The target is ornithine aminotransferase from Bacteroidota.

Target sequence: MKTDTALQLDVQKAILWEPLLDEAEIGVTVKNGVVTLSGYVDNYVKKLEAENATKRVIGVRALAENIKVKFASSFSRTDAEIADEVLVALKRNWSIPSEKISVKVEDGWVTLDGELTWNYQKEAAQHAVHYFVGVKGVDNNIRIKSGRNDAIEKKDIEHALKRSTIDDSNIKVSVSDNVVTLSGTVDSWYQKGEAGRITWNTPGVSHVKNDLDIDYEIDFG

Starting minibinder: GPPFEFSDEEVKNTDPEELKKLSQNEKVQYAFGFLQAMLFSEDEEVYKKAKKLIKQLVKELIKENKDIIVVLAYAVGDSIVREVIKELR

Predicted structure:
């Protein structure tokens, strides 16, 4: 029910309020709930943050992301230099157990391998790699191995979802062999992502199938 | 197992001043552990105190290094991080 003009203003406001985007000039256009982002940023993190800010806005049905990354420095980096910077950054800047991660760089393509306990560490590692000049892409092959062998109980996941800020009233949780499936509906792309995050970070979980559908019959608040 | 699994009693007995002494890495790990307690404990006092401790840690971390916001959003959730950012402005 939100007009394209109202949605555009809401997205522009969301981007304006992002602390990591305070100097970025990002263009926003909207047609039929489809948001197109355009412009230039000086690293991939800012590109991802603009995307995330947009996804948090109620009424966004889809996102076409046309932001270009233009690094402030254009000097070349060898694959060895990229690998060293990634390893240092993983240790210093992102609070990640870097000793459990192996990094391979081939022609600017970064591959992350290893085994971590928590999904947030895996996601943070991938995000950190996007800061570096010369990185063309990232393959994140890090596996999640919980230190717990206890059976996952769906009631614990349901309880965590209820305690969160998402509307869990139409989410169904099913558990099989340390794999959790989320099904049903949520009101936004953001809520789908958050339900997945909470589930991934539940003790004992090794895999999440996030089959939630987004119901765009939207609560206007 | 996971390095920071707090019992309800551990959350209730946490001294907020002792958290200030933690390294950046320890603060992130503690914030994640308190989030686990906040989400999974059935004790409302644990929920309330864990949330308060998370917000303190998030606030301290952002003041030290704004770029940590990304890690915090993955660890404790975007909603709590956005609440703290609003409070800091």
């Amino acid at each position: 029910m939100k007009t394209d003009t109202a949605l555009q203003l809401d997205v522009q406001k969301a981007i304006l309020w992002e602390p990591l985007l305070d100097e970025a000039e990002i263009g926003v256009t909207v047609k039929n709930g489809v948001v197109t982002l355009s412009g230039y940023v000086d690293n991939y993190v800012k590109k991802l943050e603009a995307e995330n800010a947009t996804k948090r806005v109620i009424g966004v049905r889809a996102l076409a992301e046309n932001i270009k990354v233009k690094f402030a420095s254009s000097f070349s980096r060898t694959d060895a230099e990229i690998a060293d910077e990634v390893l240092v950054a993983l240790k210093r800047n992102w609070s990640i157990p870097s000793e459990k991660i192996s990094v391979k760089v081939e022609d600017g393509w970064v591959t992350l391998d290893g085994e971590l306990t928590w999904n947030y560490q895996k996601e943070a590692a991938q995000h950190a790699v996007h800061y570096f000049v010369g990185v063309k892409g990232v393959d994140n092959n890090i596996r999640i191995k919980s230190g717990r062998n206890d059976a996952i109980e769906k009631k614990d996941i349901e309880h965590a979802l209820k305690r969160s800020t998402i509307d869990d009233s139409n989410i169904k949780v099913s558990v099989s062999d340390n794999v959790v499936t989320l099904s049903g509906t949520v009101d936004s792309w953001y809520q789908k992502g958050e339900a997945g995050r909470i589930t991934w970070n539940t003790p004992g979980v090794s895999h999440v199938k996030n089959d939630l559908d987004i119901d765009y019959e939207i609560d206007f608040g | 197992g996971p390095p920071f699994e707090f019992s309800d009693e551990e959350v209730k007995n946490t001294d907020p001043e002792e958290l200030k002494k933690l390294s950046q890495n320890e603060k992130v790990q503690y914030a994640f552990g308190f989030l686990q307690a906040m989400l999974f404990s059935e004790d409302e006092e644990v929920y309330k105190k864990a949330k308060k401790l998370i917000k303190q840690l998030v606030k301290e971390l952002i003041k030290e290094n704004k770029d940590i916001i990304v890690v915090l959003a993955y660890a404790v959730g975007d909603s709590i991080v956005r609440e703290v950012i609003k409070e800091l402005r």

All structures and binding outcomes here are computed predictions, and none comes from an assay.

## Round 1: Positions 32, 39 and 79

With the binder substitutions Phe32 to Ser, Leu39 to Ile and Ser79 to His in place, predicted binding falls sharply. Originally, Phe32 rests on the target's Trp118, Tyr120 and Asn201, Leu39 on its Ala160 and Arg163, and Ser79 on its Thr165. The variant cannot be placed reliably. Losing the aromatic ring may matter, but any of the substitutions could be responsible.

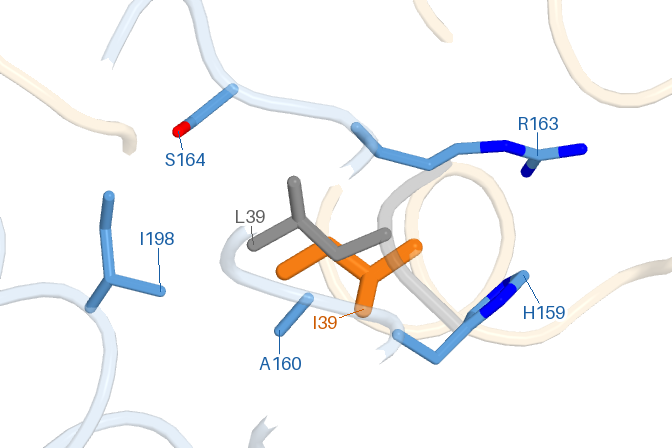
Binder Leu39 to Ile near target His159, Ala160 and Arg163, with the old side chain gray, the new one orange and target residues blue. Throughout, dashed lines are the polar contacts of just the one model drawn; the description keeps to bonds found in a majority of the models.

## Round 2: Positions 28 and 44

Predicted affinity after Val28 to Leu and Glu44 to Gln is greatly reduced, with no dependable pose. Leucine may crowd the target's Ser95, which Val28 touches, and neutral glutamine cannot keep Glu44's salt bridge to the target's Arg163.

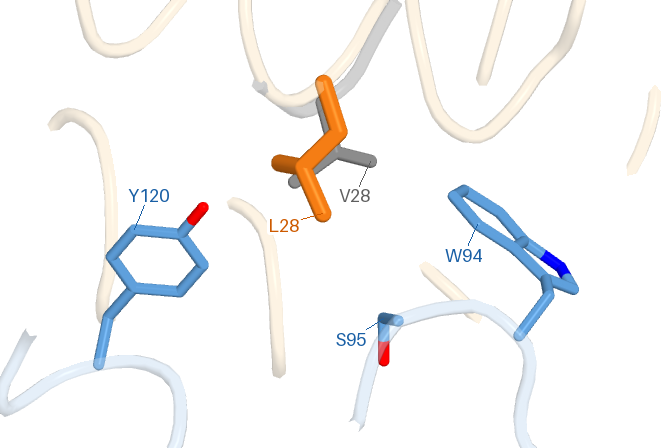
Binder Val28 to Leu near target Trp94, Ser95 and Tyr120.

## Round 3: Positions 2 and 32

The binder is modified through Pro2 to Leu and Phe32 to Tyr, and its predicted affinity drops steeply. Its placement becomes uncertain. Pro2 only grazes the target's Trp118, so suspicion falls on position 32, where even an added hydroxyl may fit poorly.

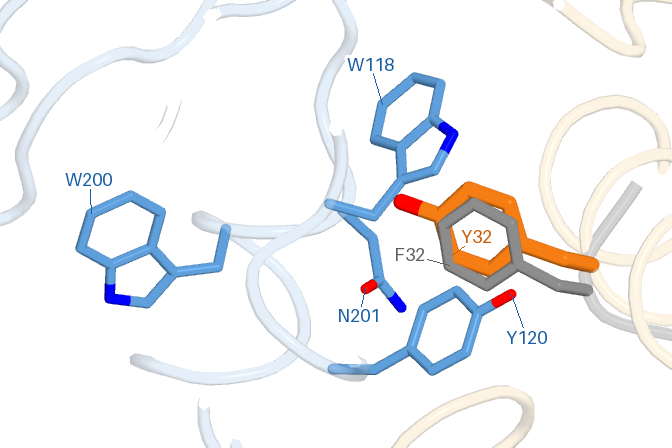
Binder Phe32 to Tyr near target Trp118, Tyr120 and Asn201.

## Round 4: Positions 39 and 82

Leu39 to Ile with Arg82 to Asn strongly destabilizes the modelled complex, leaving no trustworthy pose. Isoleucine branches close to the backbone, which may disturb helix 3 where it meets the target's Ala160 and Arg163. Asparagine cannot reproduce Arg82's salt bridge to the target's Glu18.

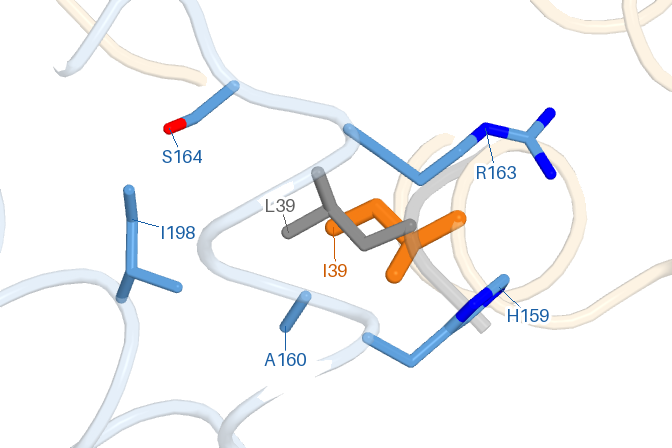
Binder Leu39 to Ile near target His159, Ala160 and Arg163.

## Round 5: Positions 36 and 44

With Gln36 to Tyr and Glu44 to Gln in place, predicted binding falls far, and the binder's position is unresolved. Gln36 hydrogen-bonds to the backbone of the target's Asn201, a bond that bulky tyrosine may be unable to keep. Glu44 again loses the charge that pairs with the target's Arg163.

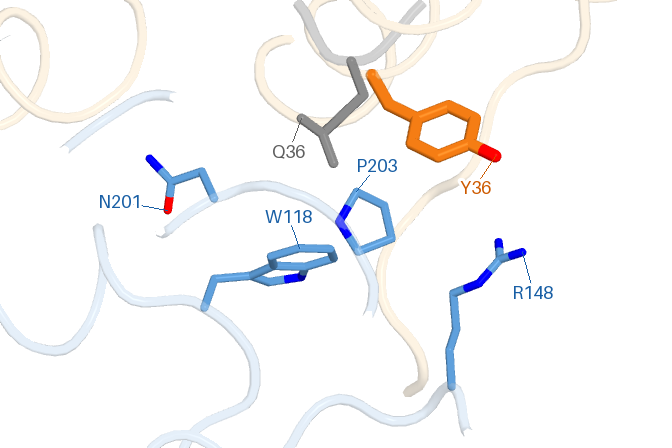
Binder Gln36 to Tyr, laid onto the earlier design's pose, near target Trp118, Asn201 and Pro203.

## Round 6: Positions 73 and 76

Predicted affinity after Ala73 to Ile and Val76 to Phe is essentially unchanged. Both helix 5 positions merely brush the target's Arg197, before and after, so the extra bulk apparently finds nothing to fill. The starting design remains the best design so far.

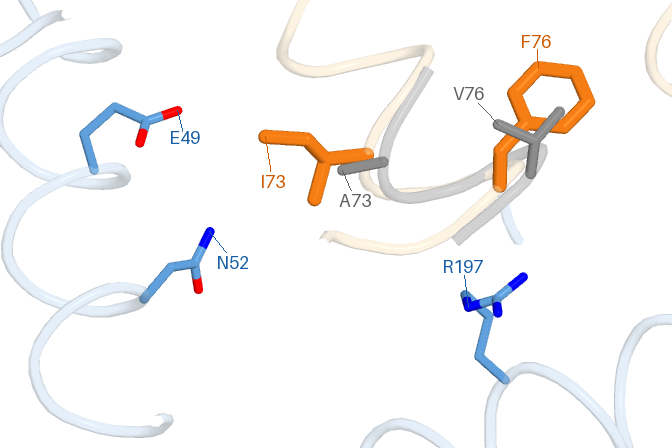
Binder Ala73 to Ile and Val76 to Phe near target Glu49, Asn52 and Arg197.

## Round 7: Positions 42 and 89

The binder takes Glu42 to Ala and Arg89 to Glu, and its predicted affinity holds steady. Loop position 42 stays at the fringe of the interface. Position 89 gives up its packing and backbone hydrogen bond with the target's Trp17, suggesting that these are dispensable. Neither substitution is kept.

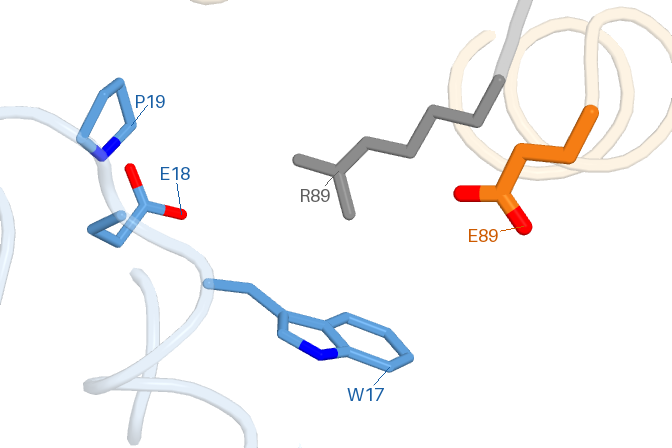
Binder Arg89 to Glu near target Trp17, Glu18 and Pro19.

## Round 8: Positions 32 and 40

Phe32 to Ile with Phe40 to Tyr severely destabilizes the modelled complex, and no reliable arrangement emerges. Phe40 lies against the target's Asp156, Ala160, Thr202 and Pro203, where a hydroxyl may lack room. Isoleucine keeps position 32 hydrophobic but lacks a flat face for the target's Trp118 and Tyr120.

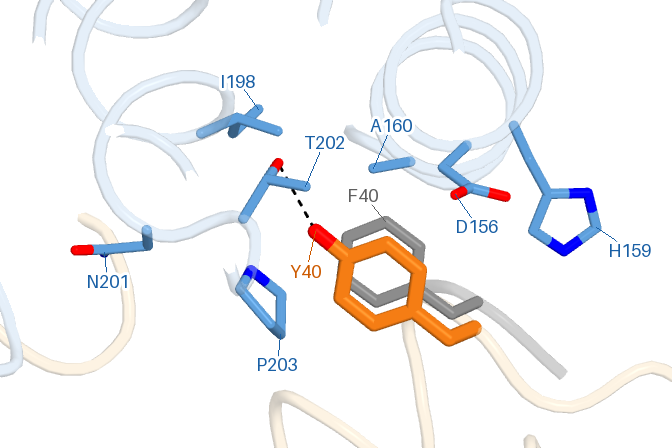
Binder Phe40 to Tyr near target Asp156, Ala160, Thr202 and Pro203.

## Round 9: Positions 25, 35 and 42

With Asn25 to Asp, Leu35 to Asn and Glu42 to Lys in place, predicted binding rises. Asn25 contacts the target's Ser95, whereas Asp25 also packs against its Trp94 and hydrogen-bonds to that residue's backbone. Lys42 turns a marginal position into a salt bridge with the target's Asp156, while position 35 stays peripheral. Both new interactions plausibly help, and all three substitutions are carried forward.

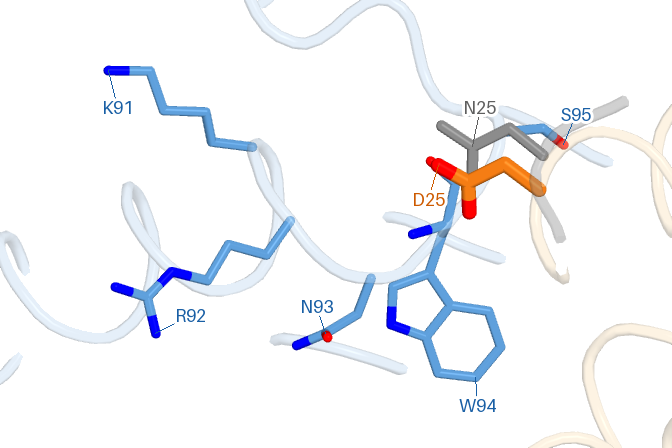
Binder Asn25 to Asp near target Lys91, Trp94 and Ser95.

## Round 10: Positions 32, 35 and 40

Predicted affinity after Phe32 to Asp, Asn35 to Thr and Phe40 to Tyr is far below that of the best design so far. No convincing pose remains. Position 35 has little target contact to lose, so likelier causes are the charge facing the target's Trp118 and Tyr120, or the hydroxyl in Phe40's site.

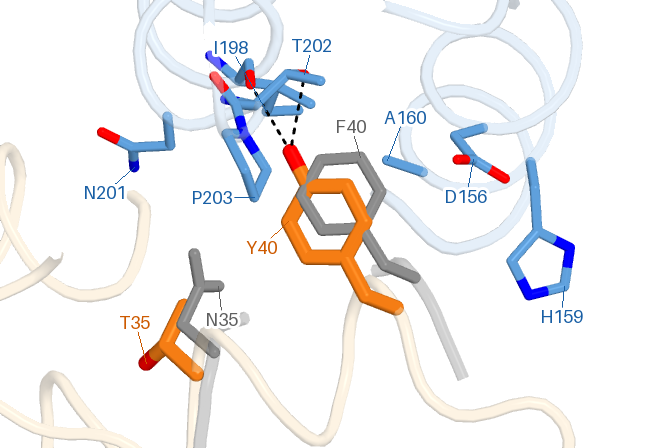
Binder Phe40 to Tyr and Asn35 to Thr near target Ala160, Asn201 and Pro203.

## Round 11: Positions 21 and 75

The binder is modified through Lys21 to Asn and Ala75 to Ile, and its predicted affinity rises. Position 21 makes no lasting target contact either way. Ile75 keeps alanine's contact with the target's Tyr120, and its backbone gains a hydrogen bond to the target's Arg197. A larger hydrophobic side chain may cover the tyrosine ring better. Both substitutions are kept.

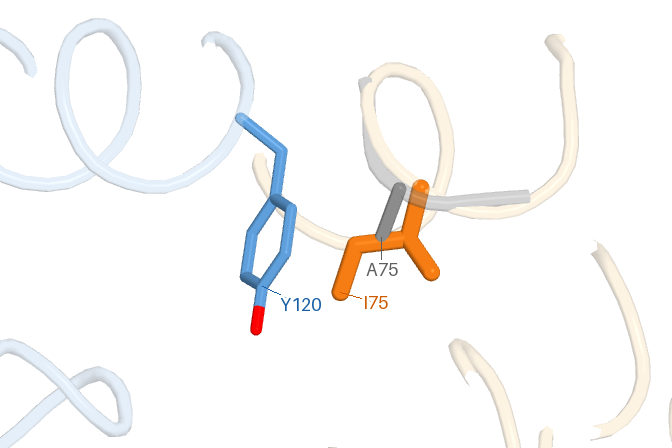
Binder Ala75 to Ile beside target Tyr120.

## Round 12: Positions 32 and 74

Phe32 to Leu with Tyr74 to Arg greatly destabilizes the modelled complex. Leu32 still reaches the target's Tyr120 but loses its Trp118. Arg74 retains the target's Glu123 but loses Tyr120. Removing both rings thins the packing on this aromatic patch, which probably explains the drop.

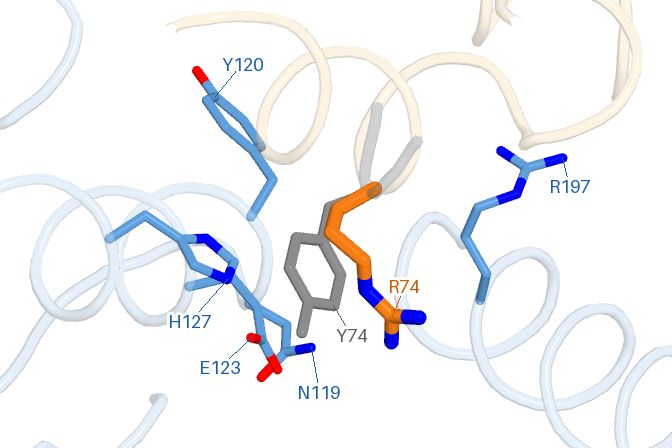
Binder Tyr74 to Arg near target Tyr120, Glu123 and His127.

## Round 13: Positions 75 and 82

With Ile75 to Glu and Arg82 to Ile in place, predicted binding falls sharply. Glu75 preserves the contacts with the target's Tyr120 and Arg197, though a charge may be costly beside the ring. Ile82 loses the salt bridge to the target's Glu18 and touches its Asn52 instead. Either change could account for the fall.

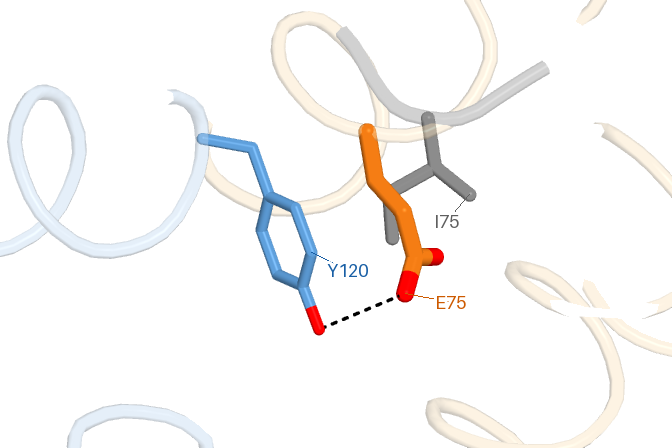
Binder Ile75 to Glu beside target Tyr120.

## Round 14: Positions 5 and 67

Predicted affinity after Glu5 to Met and Asp67 to Leu is improved. Position 5 remains marginal. Asp67 touches only the target's Tyr131, whereas Leu67 also packs against its Asn93 and Trp94 and forms a backbone hydrogen bond with Trp94. A hydrophobic side chain probably suits these rings better than a carboxylate. The binder's Asp25 gains a salt bridge to the target's Lys91, although Lys42 loses its pairing with Asp156. Both substitutions enter the best design so far.

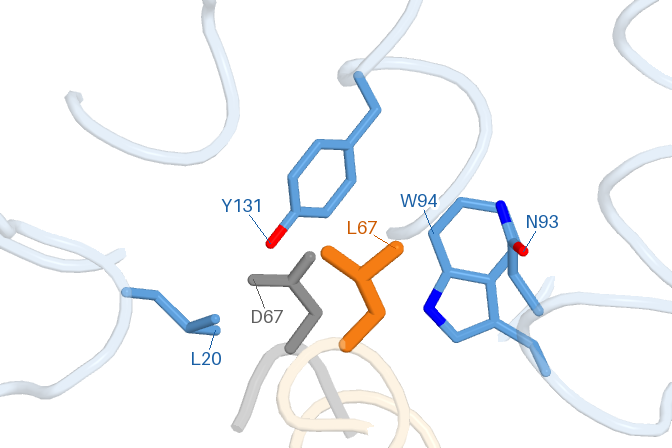
Binder Asp67 to Leu near target Asn93, Trp94 and Tyr131.

## Round 15: Positions 47 and 82

The binder takes Tyr47 to Asp and Arg82 to Lys, and its predicted affinity holds about steady. Asp47 keeps tyrosine's contact with the target's Arg163 and adds a salt bridge, without net benefit. Lys82 preserves the bridge to the target's Glu18 that neither asparagine nor isoleucine can make, suggesting that positive charge matters here. Neither substitution is kept.

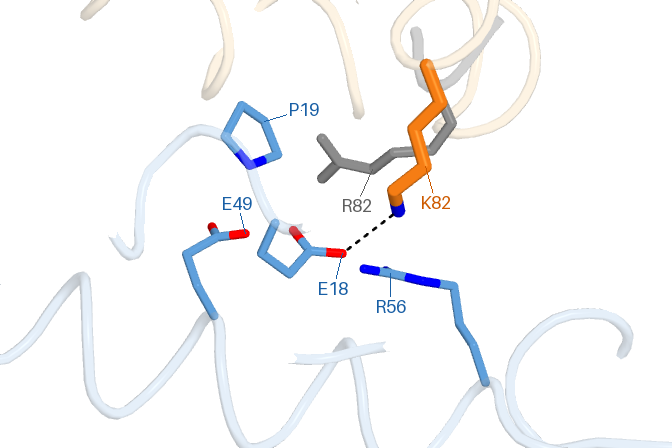
Binder Arg82 to Lys near target Glu18 and Arg56.

## What the predictions favor

The best design overall comes from round 14 and is predicted to bind far better than the start. It carries Met5, Asn21, Asp25, Asn35, Lys42, Leu67 and Ile75.

Final sequence: GPPFMFSDEEVKNTDPEELKNLSQDEKVQYAFGFNQAMLFSKDEEVYKKAKKLIKQLVKELIKENKLIIVVLAYIVGDSIVREVIKELR

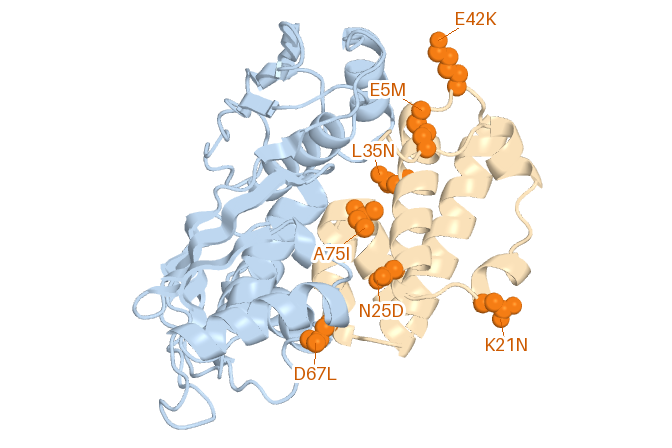
The final complex, with the target pale blue, the binder pale orange and side chains that differ from the start as orange spheres.

No substitution is tried alone, so these preferences are inferences. The predictions favor hydrophobic cover for the target's aromatic residues: binder Phe32 on Trp118 and Tyr120, Tyr74 and Ile75 on Tyr120, and Leu67 on Trp94 and Tyr131. They also favor keeping binder Leu39 and Phe40 against the target's Ala160 and Asn201.

Around this packing, they favor an acid at binder position 25 near the target's Lys91, Gln36 for the backbone of its Asn201, and arginine or lysine at position 82 for its Glu18.

The changes to avoid are replacing Phe32, introducing charge at 74 or 75, and removing the charge at 44 or 82. Even Leu39 to Ile and Phe40 to Tyr appear only in designs predicted to bind much worse. Added bulk at 73 and 76 brings no predicted gain.